How can a small helical protein cover an oily surface bordered by charged side chains? It has to bury the nonpolar groups while leaving each charge either water or a partner. That is the problem at this site on an HhH-GPD domain-containing protein from Nanoarchaeota.

Target sequence: MNFQFWWPVDINYHNKNNGDWRVEVIIGAILTQNTKWNLVEKNIEYLKSKNFIFRLENINDLSIDDIKVPFKLRKLETLKYLSNYILENYGNIDNFSKLEINKMREELLKIKGIGKETCDAIILYSFEKPIFIVDYYTKKFFNRFEEYDKLRIKIEKIVNDNFNEIYNLFLNKLKNMENKDLPFLSVYDLRKNISYEEKLTIIYKELHAMIDIKMKNL

Starting minibinder, 70 residues: SEEEALKELKEELKNLKNLKTPEEVKKRWIKIAEKFKDKIDEEEFIFQQMKGLIKAHLEVLDRLEEEKKQ

Every structure and binding effect here is computed rather than measured. Each step makes replacements in the best binder so far, called the reference, and is compared with it.

Q: Assume H57L/K68R is introduced. Is binding predicted to drop?

A: Yes, it is predicted to drop. On the binder's third helix, L57 lies against target M210 as histidine does, and R68 turns a glancing contact with target D181 into a salt bridge. These contacts do not explain the loss. The starting design remains the reference.

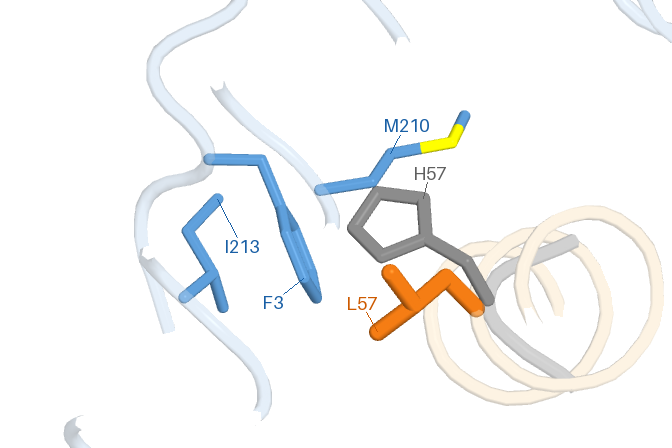
H57L beside target F3, M210 and I213, with the old side chain gray, the new one orange and target residues blue. These views use one predicted model apiece and draw its polar contacts as dashes; the discussion ignores those that don't recur across predictions.

Q: In the model, does P22V/F47S tighten or loosen the complex?

A: It loosens the modelled complex. On the second helix, V22 keeps proline's contact with target L218 and adds N217. On the third, F47 covers target I158, N162, E165 and I166, whereas serine only grazes the first two. Losing the broad ring is the likelier cause, and the pair is dropped.

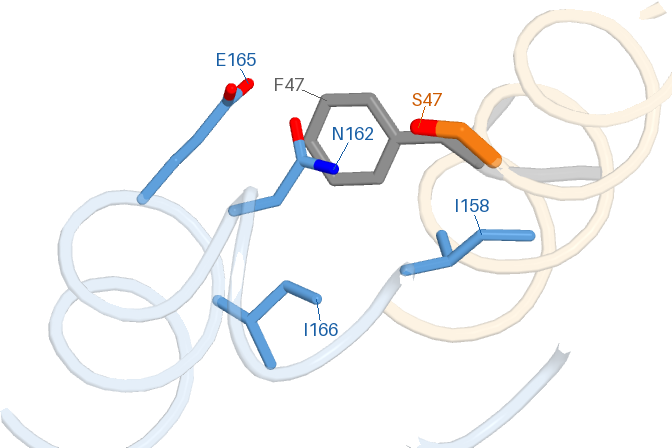
F47S beside target I158, N162, E165 and I166.

Q: Pick the word for the predicted binding of V25T/E43K: stronger or weaker?

A: Neither; it is about equal, so the reference stays. Binder E43 pairs with target K157 but sits near the like charge of D161. Lysine gives up both interactions, which may offset each other, and still touches target I158. Binder T25 adds only a faint contact with target K214.

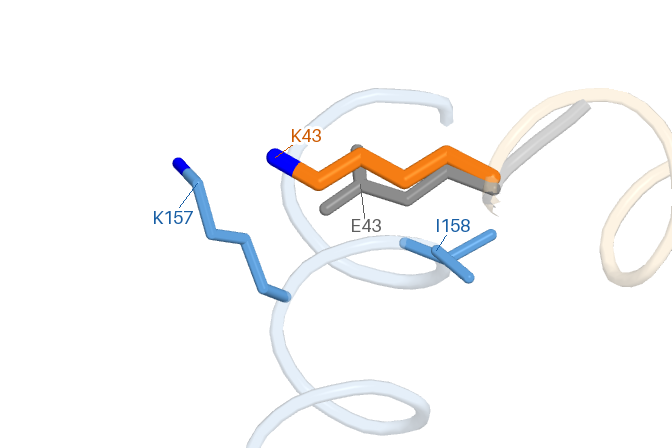
E43K beside target K157 and I158.

Q: Is tighter or looser binding expected after L53I/D62E?

A: Neither, really, and neither replacement is kept. Isoleucine holds on to target F141, M210 and K214 but loses I211, while glutamate preserves aspartate's salt bridge to target K173. Both retain the original chemistry, which probably explains the tolerance.

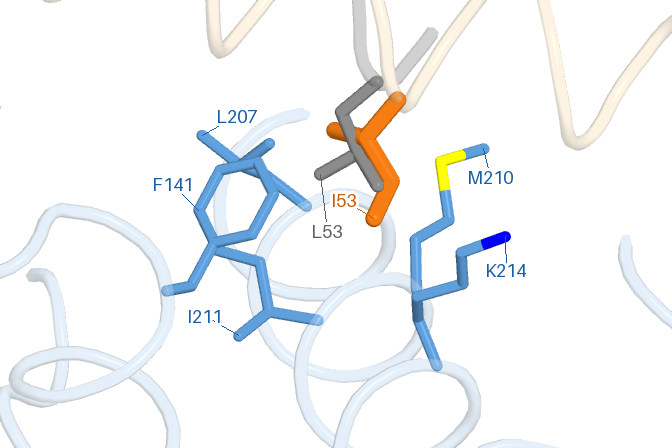
L53I among target F141, L207, M210, I211 and K214.

Q: Is predicted binding enhanced by F47Y/I54T?

A: No, it is greatly diminished, and the reference stands. The variant cannot be placed reliably on the target, so its contacts are unknown. In the reference, F47 rests on the target patch around I158 and I166, and I54 on L169, F170 and L207. Burying a hydroxyl at either spot could be costly.

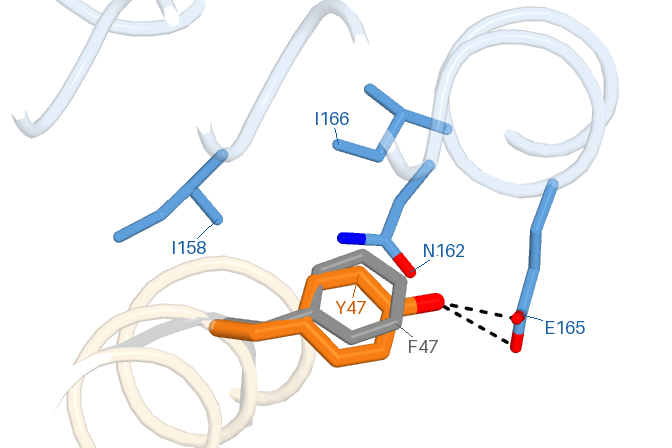
F47Y with target I158, N162, E165 and I166.

Q: Is K51R/L58F harmful or helpful to the modelled complex?

A: Helpful, and this becomes the reference. Arginine maintains lysine's salt bridge with target E165. Where L58 touches target F3 and K173, phenylalanine spans L169, F170, K173 and M210. The larger ring plausibly fills this mostly nonpolar patch better, though arginine may also contribute.

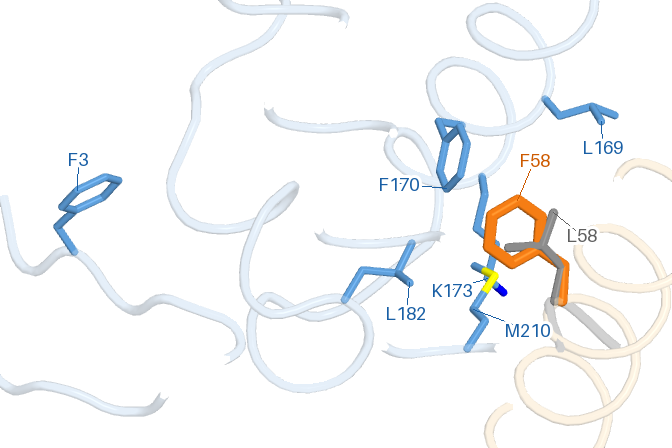
L58F among target F3, L169, F170, K173 and M210.

Q: Suppose L61M/D62T is introduced. Is binding predicted to fall?

A: Yes, a fall is predicted, and the pair is discarded. Late in the third helix, methionine trades leucine's contact with target K173 for M1 and F3. Threonine loses the salt bridge to K173 and finds no steady partner. Leaving that lysine unpaired may be the main cost.

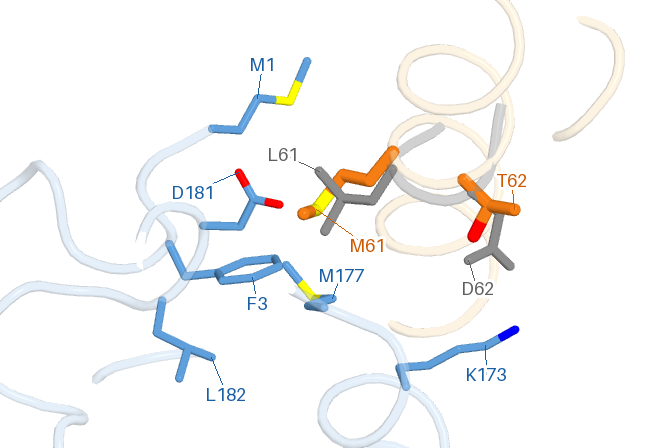
L61M/D62T near target M1, F3 and K173.

Q: Does W29F/E42P tighten or loosen the computed complex?

A: It tightens the computed complex, giving a new reference. Binder W29 only skims target F141 and N143, whereas phenylalanine settles against F141. Proline gives up glutamate's salt bridges to target R144 and K154. The pose shifts, bringing binder I30, K37 and F45 against target M215, N143 and F142, respectively. This seating may outweigh the lost charge pairs, but neither replacement can be credited alone.

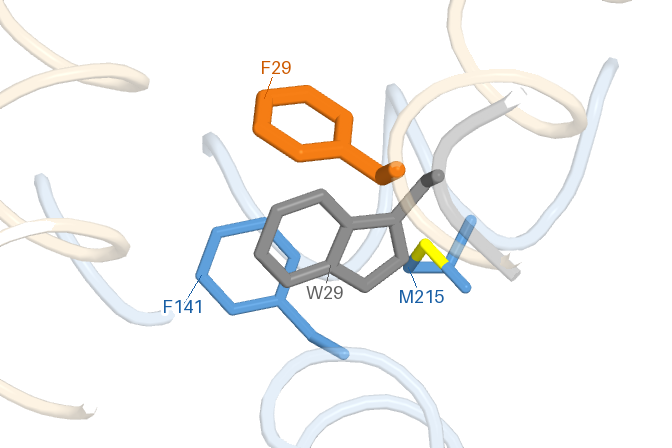
W29F beside target F141 and M215, with the old binder laid onto the new pose.

Q: Which word fits the predicted binding of F29W/F58L: stronger or weaker?

A: Much weaker, so both phenylalanines stay. L58 retains target K173 but loses the ring's contacts with F3, F170 and M210. W29 touches target F141 and K214, while binder K37 and F45 lose their packing. The result fits the earlier gains without separating the two positions.

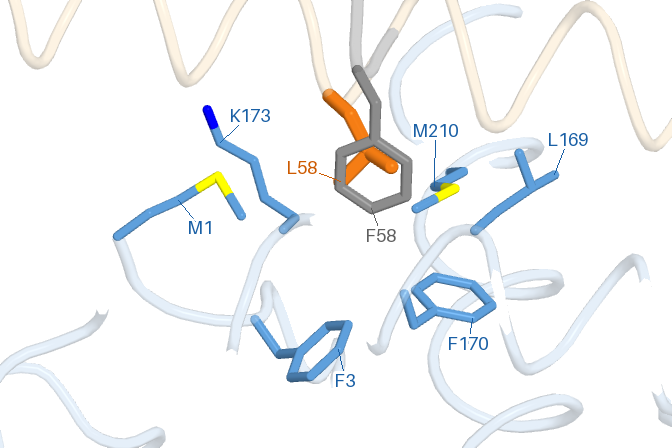
F58L among target F3, L169, F170, K173 and M210.

Q: Tighter or looser predicted binding after A33G/L53S?

A: Far looser, and the reference is unchanged. Leucine lies against target F141, M210 and I211, but serine reaches only F141, probably leaving oily surface poorly covered. Glycine loses alanine's light touch on target F141 and N143 and may also destabilize the second helix.

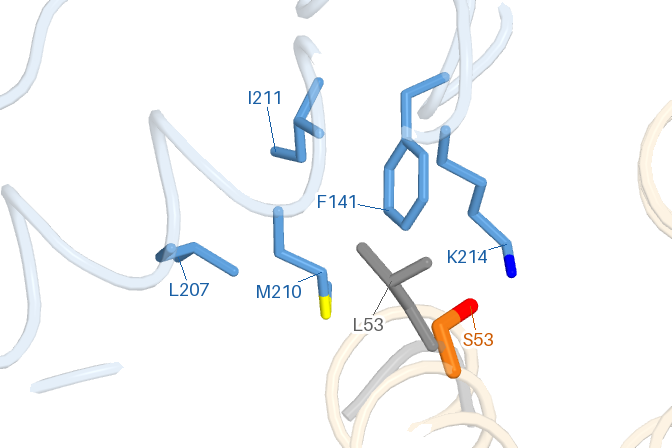
L53S among target F141, L207, M210, I211 and K214.

Q: Does F29L/M50S enhance modelled binding?

A: No, it is diminished, and the variant is set aside. L29 loses the ring's contact with target F141. M50 nestles against target F142, V159 and L207, whereas serine, in a different pose, merely brushes L169, L207 and M210. Less nonpolar bulk may leave too little to hold the original seating.

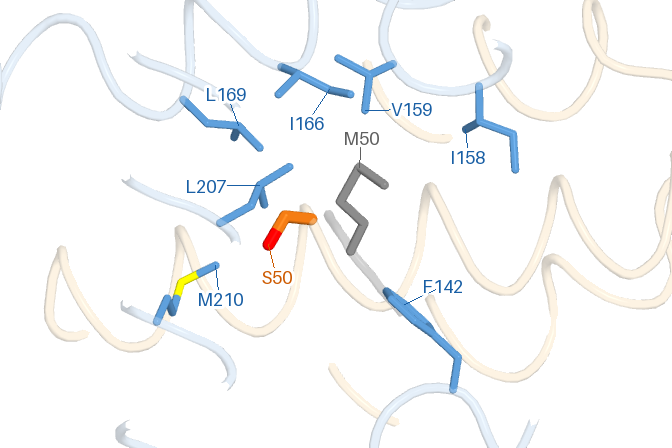
M50S among target F142, V159, L169, L207 and M210.

Q: Is I30L/K37S predicted to harm or help the complex?

A: To help, and both replacements enter the reference. On the second helix, L30 keeps isoleucine's contact with target M215 and adds K140. S37 forms a hydrogen bond to target N143, which lysine simply leans on. Either change could account for the gain.

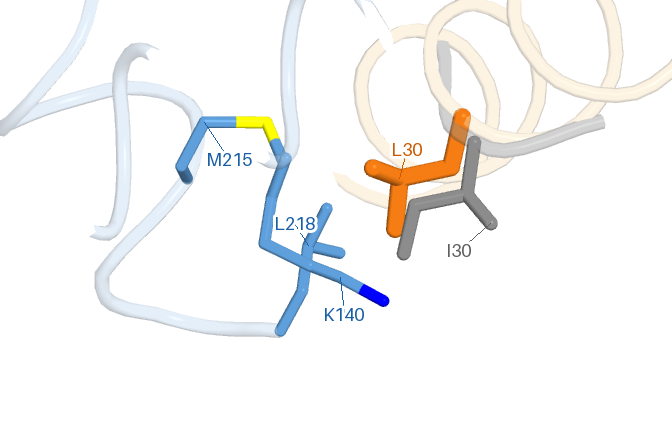
I30L beside target K140, M215 and L218.

Q: Assume A33R/F45Y is made. Is binding expected to drop?

A: Yes, a sharp drop is expected, so the reference holds. Binder A33 sits lightly against the target stretch from K140 to N143, and F45 rests on target F142. The variant binds in another modelled pose, with both new residues on target L169 and R33 hydrogen-bonded to the backbone of E165. The original seating may lack room for these larger, more polar groups.

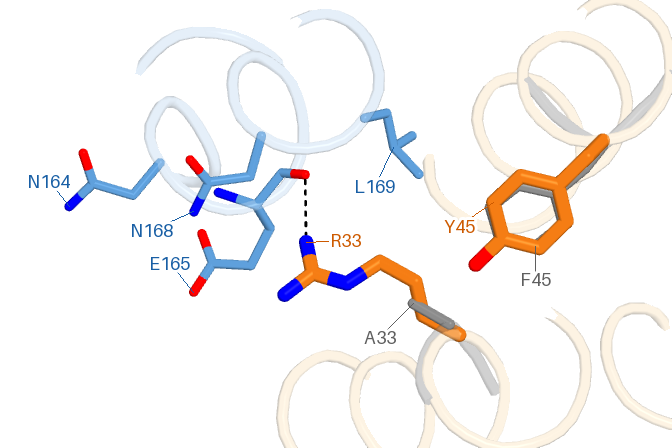
A33R/F45Y near target N164, E165, N168 and L169, with the old binder laid onto the new pose.

Q: In the model, does L30E/M50L tighten or loosen the complex?

A: Neither; modelled binding is about level, and the pair is not adopted. E30 exchanges packing on target K140 and M215 for a salt bridge with K140. L50 keeps target F142 and L207 but loses V159. Leucine seems able to do much of methionine's nonpolar job.

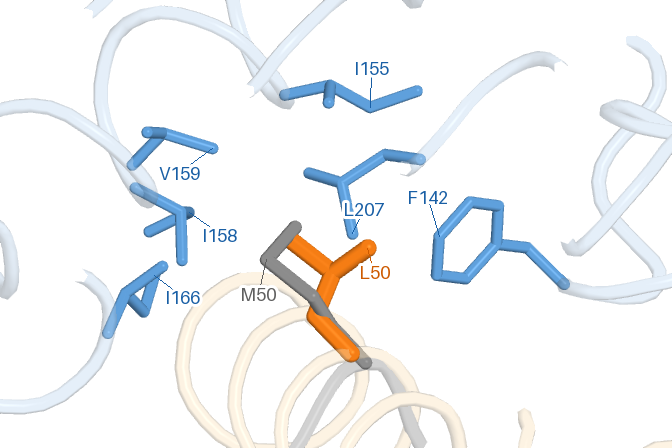
M50L among target F142, I155, I158, V159, I166 and L207.

Q: Choose a word for the computed binding of S37K/L53V: stronger or weaker?

A: Much weaker, and the reference is retained. The pose changes, K37 loses serine's hydrogen bond to target N143, and V53 has no steady contact in place of leucine's with target F141, M210 and I211. Valine may be too short for a patch that isoleucine can still reach.

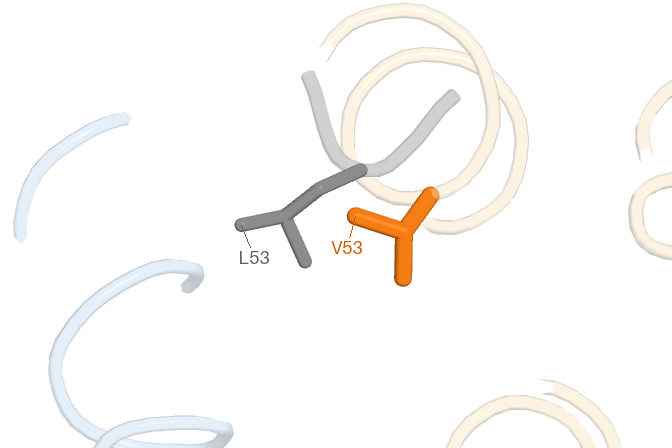
L53V with the old binder laid onto the new pose and no target residue near enough to draw.

Q: Is binding predicted to be tighter or looser after S37K/H57S?

A: Neither, really, so the reference stays. The hydrogen bond to target N143 is again lost, and in a different pose S57 meets target I158 instead of histidine's partners M210 and K214. The contacts do not explain the level result. It points to L53V as the likelier problem in the previous step, though the changed poses leave doubt.

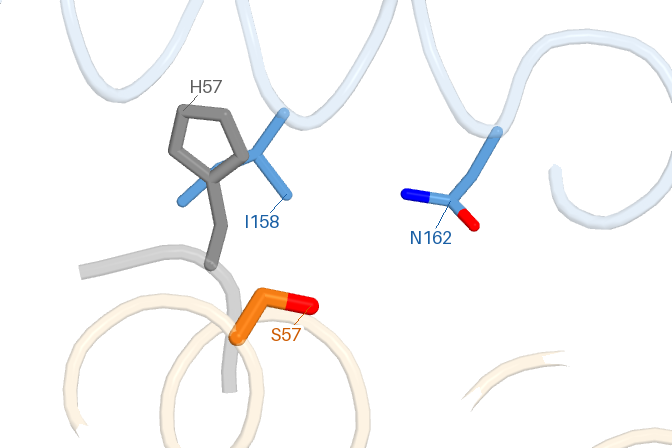
H57S near target I158 and N162, with the old binder laid onto the new pose.

The best design overall carries W29F/I30L/K37S/E42P/K51R/L58F. It is predicted to bind far better than the start, and its interface is modelled with confidence.

Final sequence: SEEEALKELKEELKNLKNLKTPEEVKKRFLKIAEKFSDKIDPEEFIFQQMRGLIKAHFEVLDRLEEEKKQ

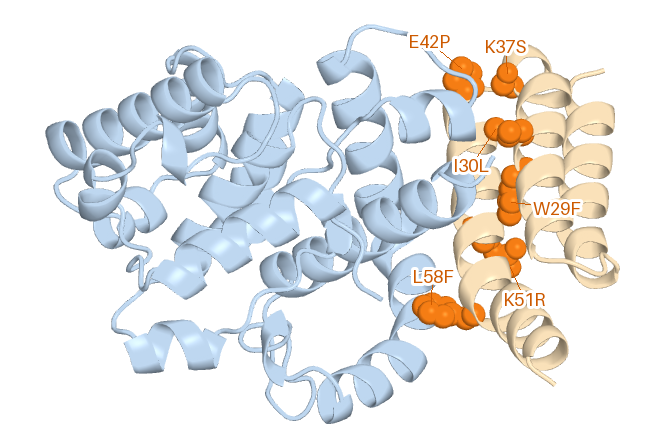
The final complex, with the target pale blue, the binder pale orange and side chains that differ from the start as orange spheres.

The predictions favor a bulky nonpolar face on the binder's third helix. Binder I46 and F47 cover target I158, methionine or leucine at 50 meets target F142 and L207, and leucine or isoleucine at 53 meets target F141 and M210. Binder I54 and F58 extend this face over target F170. On the second helix, the favored design sets phenylalanine at 29 against target F141 and keeps alanine at 33.

Around that core, binder Q49 hydrogen-bonds to the backbone of target F141, a positive residue at 51 pairs with target E165, and an acid at 62 pairs with target K173. Binder L30 and S37 belong to the best combination but appear replaceable. Because replacements come in pairs, these individual preferences are inferences. The predictions argue against small or more polar residues at 47, 50, 53 and 54, against bulkier polar groups at 33 and 45, and against judging a design by its salt bridges alone.